A histidine on a helix, beside a strand whose backbone is open to pairing, marks this site on the DUF2642 domain-containing protein from a Syntrophomonadaceae bacterium. The binder was a nanobody. All structures and binding outcomes here were computed, and none was measured in an assay.

Target sequence: MDGRRLFTLLLLLILIRSKSQPLPNPDLPPAPMKFGDHLLTLINHQVTVHTTSSSSFQGILTAVNPDFLTLSQRVNPPQAAFIPLHMIAAVTVSVPQLFSPE

Starting nanobody: EVQLVESGGGLVQPGGSLRLSCAASGFNISFYSIAWFRQAPGKEREGVSGINTFRGTTYYADSVKGRFTISSDNAKNTVYLQMNSLRPEDTAVYYCAREEIVIYADGSVREMEYWGKGTLVTVSS

Folding the sequences together gives this model.
Amino acid sequence: MDGRRLFTLLLLLILIRSKSQPLPNPDLPPAPMKFGDHLLTLINHQVTVHTTSSSSFQGILTAVNPDFLTLSQRVNPPQAAFIPLHMIAAVTVSVPQLFSPE
Amino acid sequence: EVQLVESGGGLVQPGGSLRLSCAASGFNISFYSIAWFRQAPGKEREGVSGINTFRGTTYYADSVKGRFTISSDNAKNTVYLQMNSLRPEDTAVYYCAREEIVIYADGSVREMEYWGKGTLVTVSS
Repeated sequence: MDGRRLFTLLLLLILIRSKSQPLPNPDLPPAPMKFGDHLLTLINHQVTVHTTSSSSFQGILTAVNPDFLTLSQRVNPPQAAFIPLHMIAAVTVSVPQLFSPE
Repeated sequence: EVQLVESGGGLVQPGGSLRLSCAASGFNISFYSIAWFRQAPGKEREGVSGINTFRGTTYYADSVKGRFTISSDNAKNTVYLQMNSLRPEDTAVYYCAREEIVIYADGSVREMEYWGKGTLVTVSS
């Protein structure tokens, strides 16, 4: 496995967290990274959305807002799926091929 | 349950050819990237080739570029590695794998890996 691309993907996810940012309010502990903030880093990536009811939806993540996300599904005919964030248990993204970067 | 099963390995003379198969079950390969890795005795596992079956994009390690071809048959849920002009240094156990990052609703992140058991390729005169 080409560790450069995997390291870059993992580093991007970590750096988007608030770990490297100063605390906006020093009287409060650092907040955990919110789920929606992670999803914003995945715009235009191929993802699988796993719901709390054990259903899954696959497609390109095209939009994220506080209430829902949008997937573009390449089915026949093409479809968009709108999934409320409160119904989501997890989102999976396939790691891009990380060897022989061209 | 996600499963990957490699097949097609064997003994071949230098210059010969083999086609490896990676049969997937428990998921649809048309929405994932699948890659081939190999591990020779006493060496670390290394990437060989990969395919994003949704976009059709392919990748090759420099050591196999021009000799190996990765492809998929989405209807059979199977990824192939055509290996031509084989050399003794291609001798290894070949694995197919699906790697992913999982982001949970609580904000936690995990790396998940799904590997087959491998198929042995021996290139020897």

Numbering is sequential along each chain and follows no antibody scheme. In the starting design, the first running best, CDR3 residues Glu99, Ile101, Ile103 and Ala105 paired backbone to backbone with target Val95, Val93, Val91 and Ala89. The histidine, target His38, lay against the same loop.

Trial 1 combined Ser30→Gly, Gly50→Thr and Val102→Met. The old residues only grazed the target, at Gln46, Phe99 and Ala90 through Thr92, respectively. The set was predicted to be tolerated, without gain, and was not kept. Met102 rested against target His50 and Ala90, but the binder shifted and lost contacts with target Thr48 and Val95, perhaps cancelling any benefit.

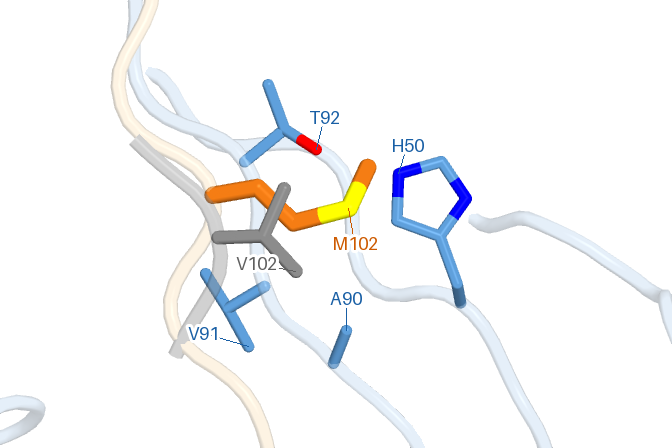
Val102→Met is shown with the old side chain gray, the new one orange, and target His50, Ala90, Val91 and Thr92 blue. The close-ups each come from a single predicted structure, whose polar contacts are dashed; the text counts only contacts that most of the models share.

Trial 2 made Tyr59→Trp and Gly107→Met. The tyrosine had leaned on target Phe99, while the glycine backbone hydrogen-bonded to target His38. The calculation strongly disfavored the pair, and no reliable binding arrangement emerged. Glycine fits tight spaces and unusual backbone angles, so its loss is a plausible cause, although the bulky tryptophan may have contributed.

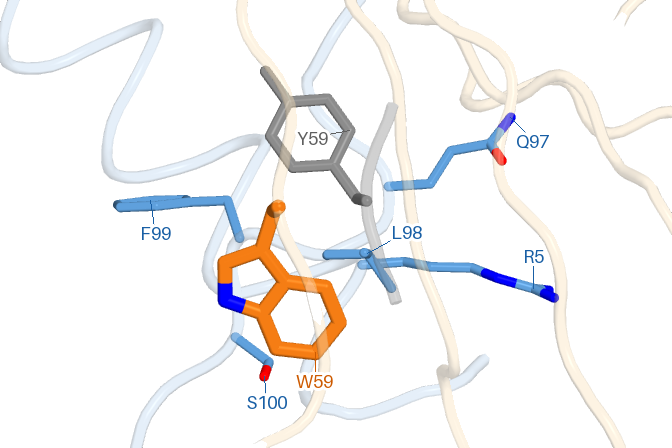
Tyr59→Trp appears with target Arg5 and Gln97 through Ser100.

In trial 3, Ile34→Leu altered a CDR1 residue with no lasting target contact, and Glu100→Tyr altered one lying against target Thr92. The predicted effect was strongly negative. The nanobody could not be placed with confidence; a large ring may have crowded the paired strands, but neither substitution was tested alone.

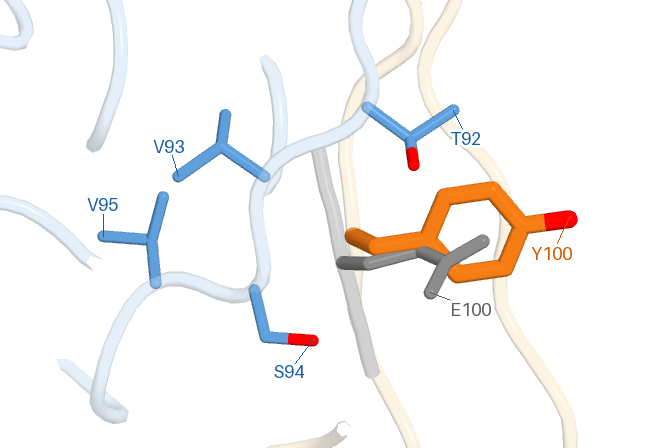
Glu100→Tyr is drawn beside target Thr92 through Val95.

Trial 4 paired Tyr32→Glu with Ile103→Val. The tyrosine had hydrogen-bonded to target Thr48, and the isoleucine side chain had nestled among target Phe35, His38 and Leu42. The variant roughly matched the running best in silico and was set aside. Glu32 found another hydrogen bond, to target Ser94, while Val103 gave up only target Leu42, so both apparently remained adequate stand-ins.

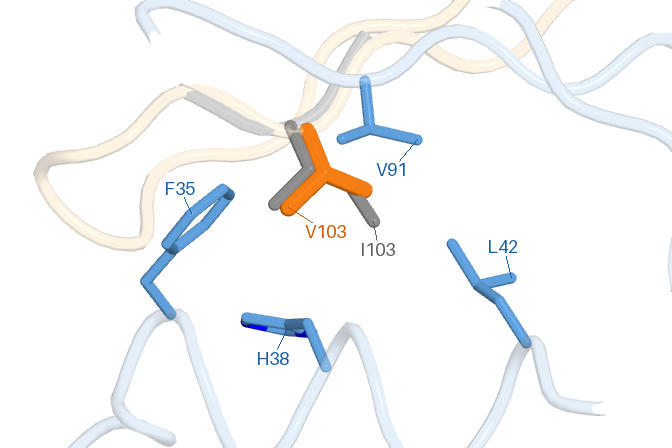
Ile103→Val is shown with target Phe35, His38, Leu42 and Val91.

Phe31→Leu and Tyr59→His made up trial 5. Binder Phe31 had touched target Gln58 and bonded through its backbone to target Gln46; Tyr59 had met target Phe99. Predicted binding was essentially unchanged, as was the running best. Leu31 retained contact with target Gln58 and moved its backbone bond there, and His59 still reached target Phe99. That may have sufficed, though the binder moved and lost its bond to target Thr48.

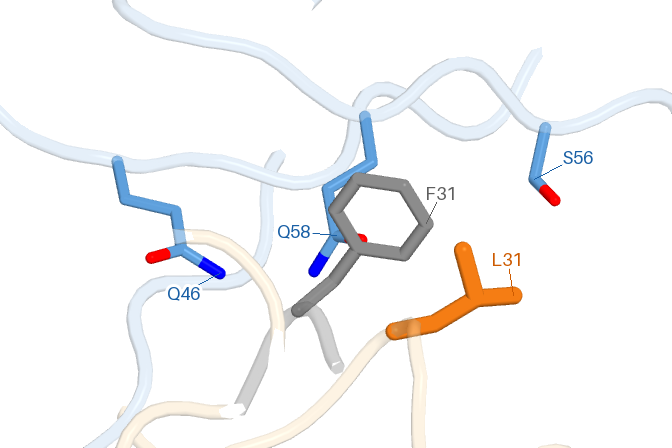
Phe31→Leu appears among target Gln46, Ser56 and Gln58.

Trial 6 introduced Asn52→Asp and Tyr59→Val in CDR2, where the asparagine had brushed target Gln46 and the tyrosine had rested on target Phe99. The calculation was indifferent, and neither was adopted. Asp52 had no regular partner, and the repositioned binder lost hydrogen bonds to target Gln46 and Thr48. Val59 still met target Phe99, suggesting that this contact needed no ring on the binder.

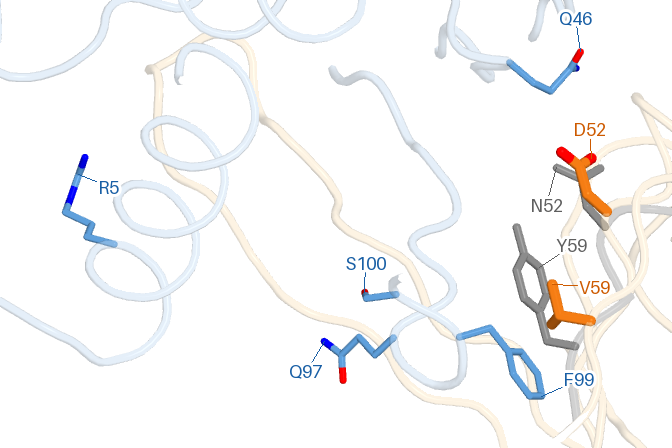
Tyr59→Val and Asn52→Asp are drawn with target Gln46, Gln97 and Phe99.

Trial 7 joined Tyr59→Met, at the contact with target Phe99, to Ile103→Val, facing target Phe35, His38 and Leu42. The predicted effect was neutral, leaving the starting design in place. Met59 only skimmed target Pro96, Val103 again missed target Leu42, and binder Glu99 traded its packing on target Val95 for Gln97 as the pose moved. The forfeited contacts seemed dispensable.

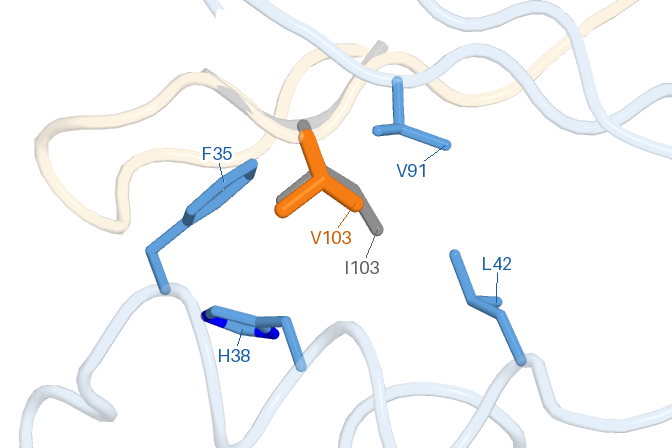
Ile103→Val is viewed against target Phe35, His38, Leu42 and Val91.

In trial 8, Ser30→Thr changed a faint contact with target Gln46, and Ala105→Leu changed a residue that both touched target Ala89 and paired with its backbone. Together they were predicted to be severely damaging. No dependable complex was modelled, possibly because leucine was too large for the end of the paired strand, though threonine's part was not separated.

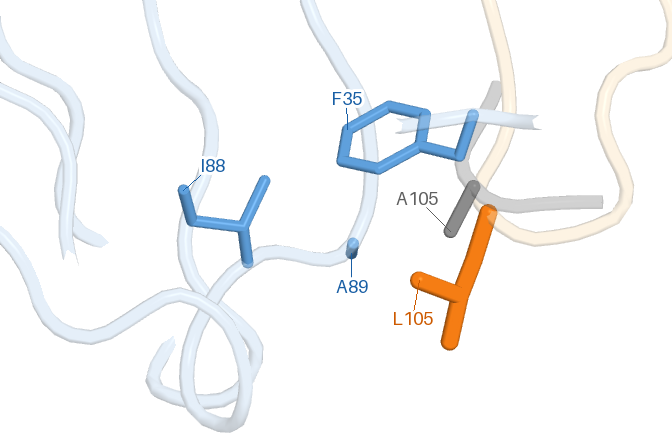
Ala105→Leu is shown near target Phe35, Ile88 and Ala89.

Trial 9 brought Arg55→Tyr, Glu99→His and Glu100→Asp. The arginine had scarcely reached target Asn44 and Ile60, and the glutamates had lain against target Val95 and Thr92, respectively. This variant was predicted to bind more tightly and became the running best.

In an adjusted pose, Tyr55 met target Arg4 and hydrogen-bonded to the backbone of target Asn44. His99 preserved the strand pairing, added a backbone bond to target Ser94, and touched target Gln97 and Pro101. Asp100 stayed on target Thr92 and also bonded to Ser94. The added hydrogen bonds probably suited this polar surface, but no single substitution can take the credit.

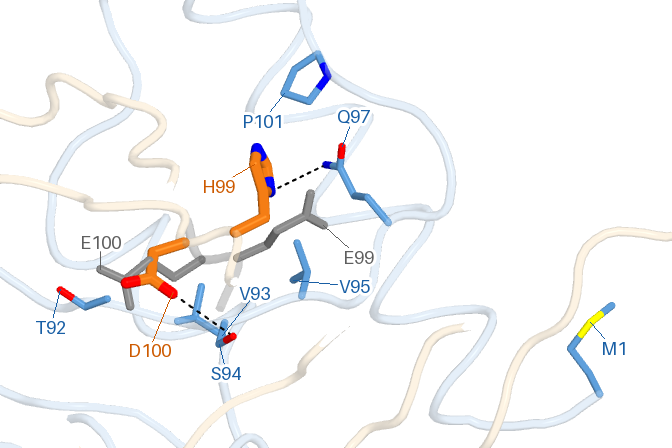
Glu99→His and Glu100→Asp appear with target Thr92, Ser94, Val95, Gln97 and Pro101.

Trial 10 tested Ser30→Asn and Phe31→Trp in CDR1. The serine now lacked a steady partner, while the phenylalanine lay on target Gln46 and Gln58. The pair outperformed the running best in silico and was carried forward. The Asn30 backbone bonded to target Gln46, as did binder Asn52 after the pose shifted, and Trp31 spread across target Gln58, Gly59, Ile60 and Gln73. Broader coverage by the indole and the extra bonds may both have helped.

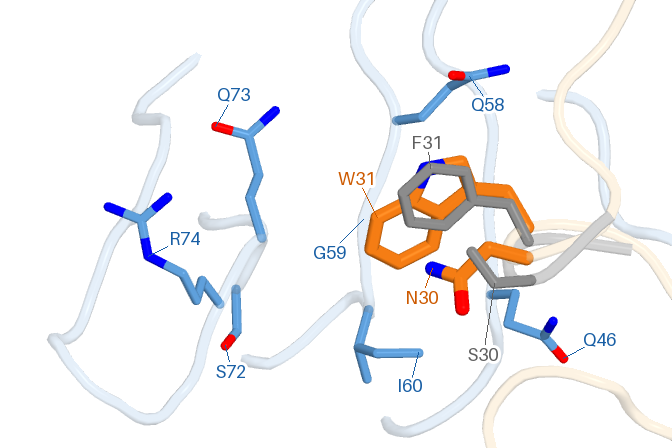
Phe31→Trp and Ser30→Asn are drawn with target Gln46, Gln58, Gly59, Ile60 and Gln73.

Trial 11 combined Ser33→Glu, Phe54→Leu and Ala105→Pro. The serine had contacted target Ser94 through Pro96, the phenylalanine target Gln46 and Ile60, and the alanine target Ala89. The result was predicted to bind far more weakly. Glu33 retained only target Pro96, and Leu54 exchanged target Ile60 for Arg74. Pro105, lacking an amide hydrogen, touched target Ala89 without the backbone bond. Any of these losses could have mattered, as could the reduced coverage by binder Trp31.

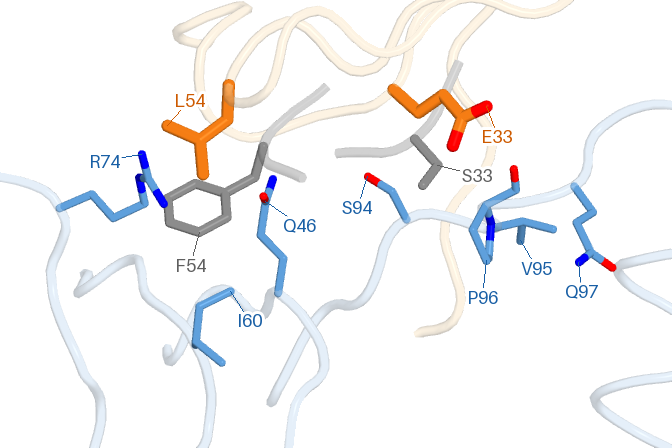
Ser33→Glu and Phe54→Leu are shown with target Gln46, Ile60, Arg74, Ser94 and Pro96.

Phe54→Gly stood alone in trial 12, removing the ring that lay on target Gln46 and Ile60. The calculation disfavored it. Gly54 made a backbone bond to target Arg74, but binder Asn30 and Asn52 lost their bonds to target Gln46, and Trp31 left target Ile60. The phenylalanine probably both covered this patch and steadied its neighbors.

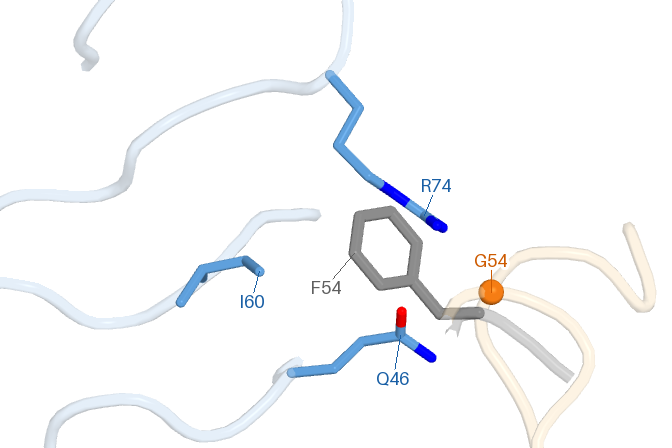
Phe54→Gly appears beside target Gln46, Ile60 and Arg74.

Trial 13 made Tyr32→Arg and His99→Leu. The tyrosine had bonded to target Thr48 and Gln58 and touched Ser94; the histidine had made backbone bonds to target Ser94 and Val95 while resting on the latter. The variant underperformed by a wide margin in silico. Arg32 lacked the bond to target Gln58, and Leu99 lacked the one to target Ser94, its side chain now meeting target Gln97. A thinner hydrogen-bond network is a possible explanation.

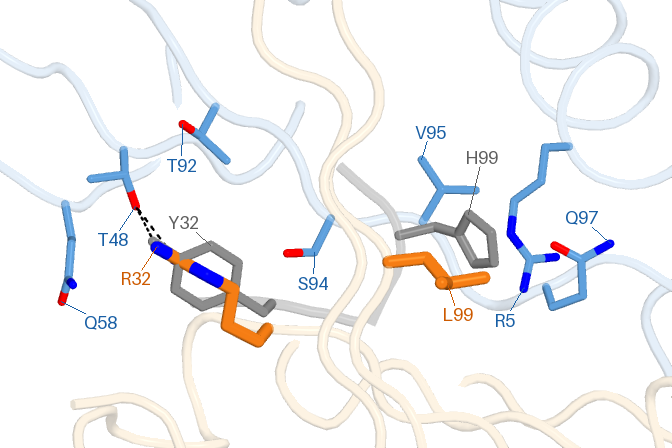
His99→Leu and Tyr32→Arg are drawn with target Thr48, Gln58, Ser94, Val95 and Gln97.

In trial 14, Ser33→Lys replaced the small residue beside target Ser94 through Pro96, and Tyr55→Asn replaced the ring that reached target Asn44 and Ile60. The predicted effect was negative. The binder shifted, with Lys33 holding target Ser94 but trading Val95 and Pro96 for Phe99, and Asn55 merely grazing target Gln46. Lysine may have been too long, asparagine too short, or both.

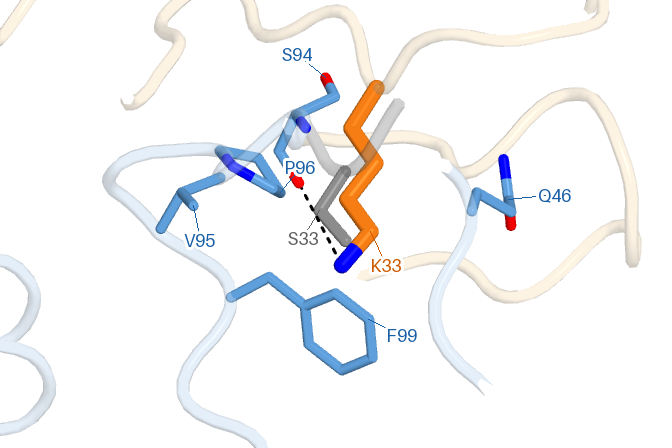
Ser33→Lys is shown near target Ser94, Val95, Pro96 and Phe99.

Trial 15 coupled Gly107→Ala, at the backbone bond to target His38, with Glu113→Asp, at a CDR3 residue forming salt bridges with target Arg4 and Arg5. The pair was predicted to be highly damaging and yielded no trustworthy pose. Both variants lacking Gly107 had ended this way, which suggests a need for glycine, although each carried another substitution.

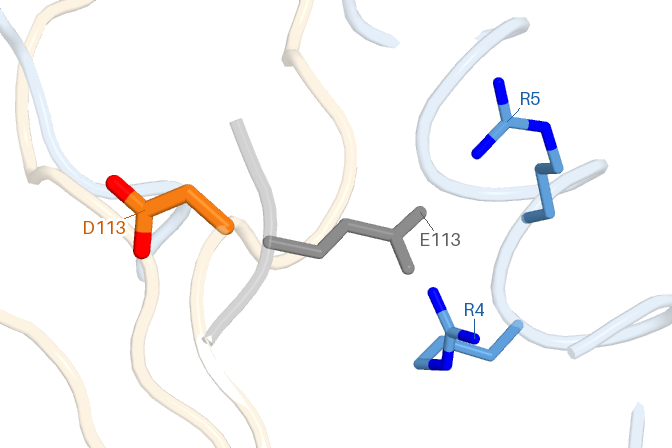
Glu113→Asp, overlaid on the earlier design's pose, is shown with target Arg4 and Arg5.

Trial 16 made only Glu113→Ser, removing the charge that paired with target Arg4 and Arg5. It was predicted to be advantageous and entered the running best. Ser113 made no persistent contact, while binder Tyr55 left target Ile60 and binder Ile101 left target Leu12. The contacts do not explain the gain, a reminder that a modelled salt bridge need not be helpful.

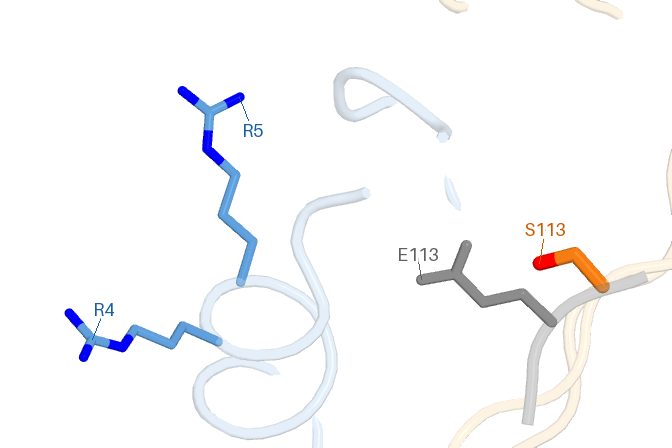
Glu113→Ser is drawn with target Arg4 and Arg5.

Trial 17 tested Tyr32→Trp, where the tyrosine hydrogen-bonded to target Thr48 and Gln58 and lay against Ser94. Predicted binding was much weaker. Trp32 pressed against target Thr48, Thr92 and Ser94 but made neither bond, and neighboring Trp31 lost target Ile60. Since glutamate had been tolerated here in an earlier design while forming a different bond, the position probably valued hydrogen bonding over bulk.

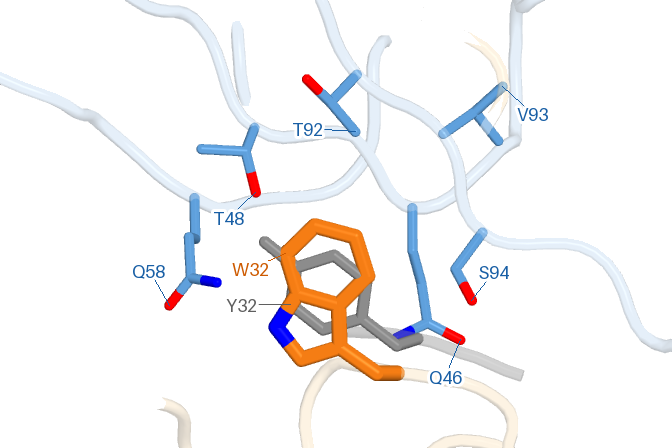
Tyr32→Trp appears among target Thr48, Gln58, Thr92 and Ser94.

Trial 18 paired Asp100→Tyr with Ile101→Pro. The aspartate had rested on target Thr92, while the isoleucine had touched target Leu10 and paired with the backbone of target Val93. The calculation heavily disfavored the variant and gave no credible placement. Proline cannot donate a backbone hydrogen bond and may have broken the pairing, but Tyr100 had also featured in trial 3, so either could be responsible.

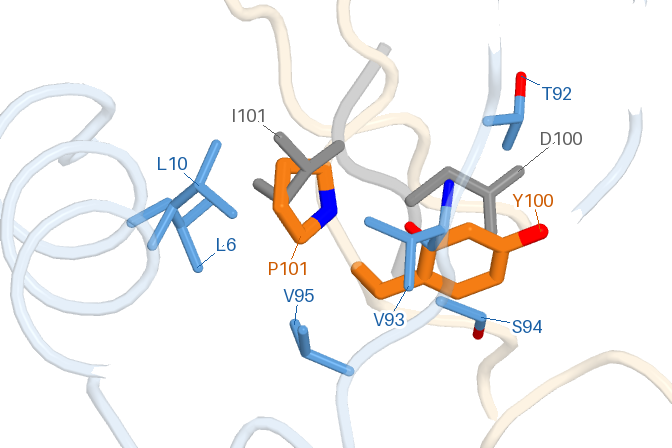
Ile101→Pro and Asp100→Tyr are superimposed on the earlier design's pose, with target Leu6, Leu10 and Thr92 through Val95.

The best design overall came from trial 16 and carried Ser30→Asn, Phe31→Trp, Arg55→Tyr, Glu99→His, Glu100→Asp and Glu113→Ser. It far outperformed the starting nanobody in silico, and its interface was predicted with confidence.

Final nanobody: EVQLVESGGGLVQPGGSLRLSCAASGFNINWYSIAWFRQAPGKEREGVSGINTFYGTTYYADSVKGRFTISSDNAKNTVYLQMNSLRPEDTAVYYCARHDIVIYADGSVREMSYWGKGTLVTVSS

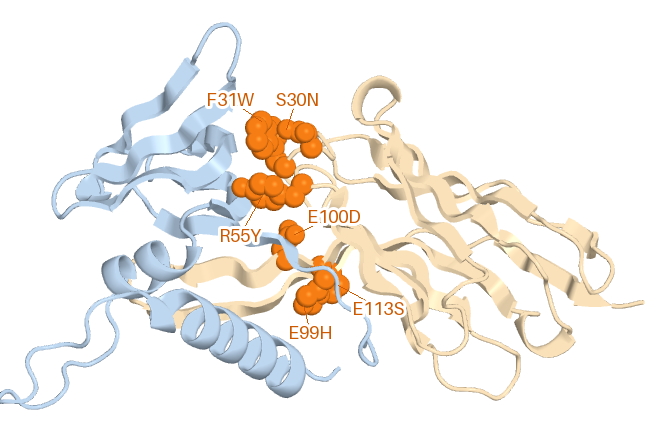
The whole final complex shows the target in pale blue and the binder in pale orange, with side chains that differ from the start as orange spheres.

Against this target, the predictions favor a CDR3 that pairs with the strand from target Ala89 to Val95 through binder positions 99, 101, 103 and 105. Hydrophobic side chains at 101 and 103 met the target's helices, with valine also tolerated at 103. His99 and Asp100 were favored together with Tyr55, which reached the backbone of target Asn44. Small residues appear safest at binder positions 33, 105 and 107, particularly the glycine beside target His38.

Around target Gln46, Gln58 and Ile60, the predictions favor aromatic coverage by binder Trp31 and Phe54, accompanied by Asn30 and a hydrogen-bonding side chain at 32. Binder position 59 accepted several chemistries, and serine was preferred to glutamate at 113. The clearest things to avoid, each tested alone, are tryptophan at 32 and glycine at 54. Combined substitutions also argue, less directly, against proline in the paired strand, tyrosine at 100, long charged residues at 33, and anything larger at 105 or 107.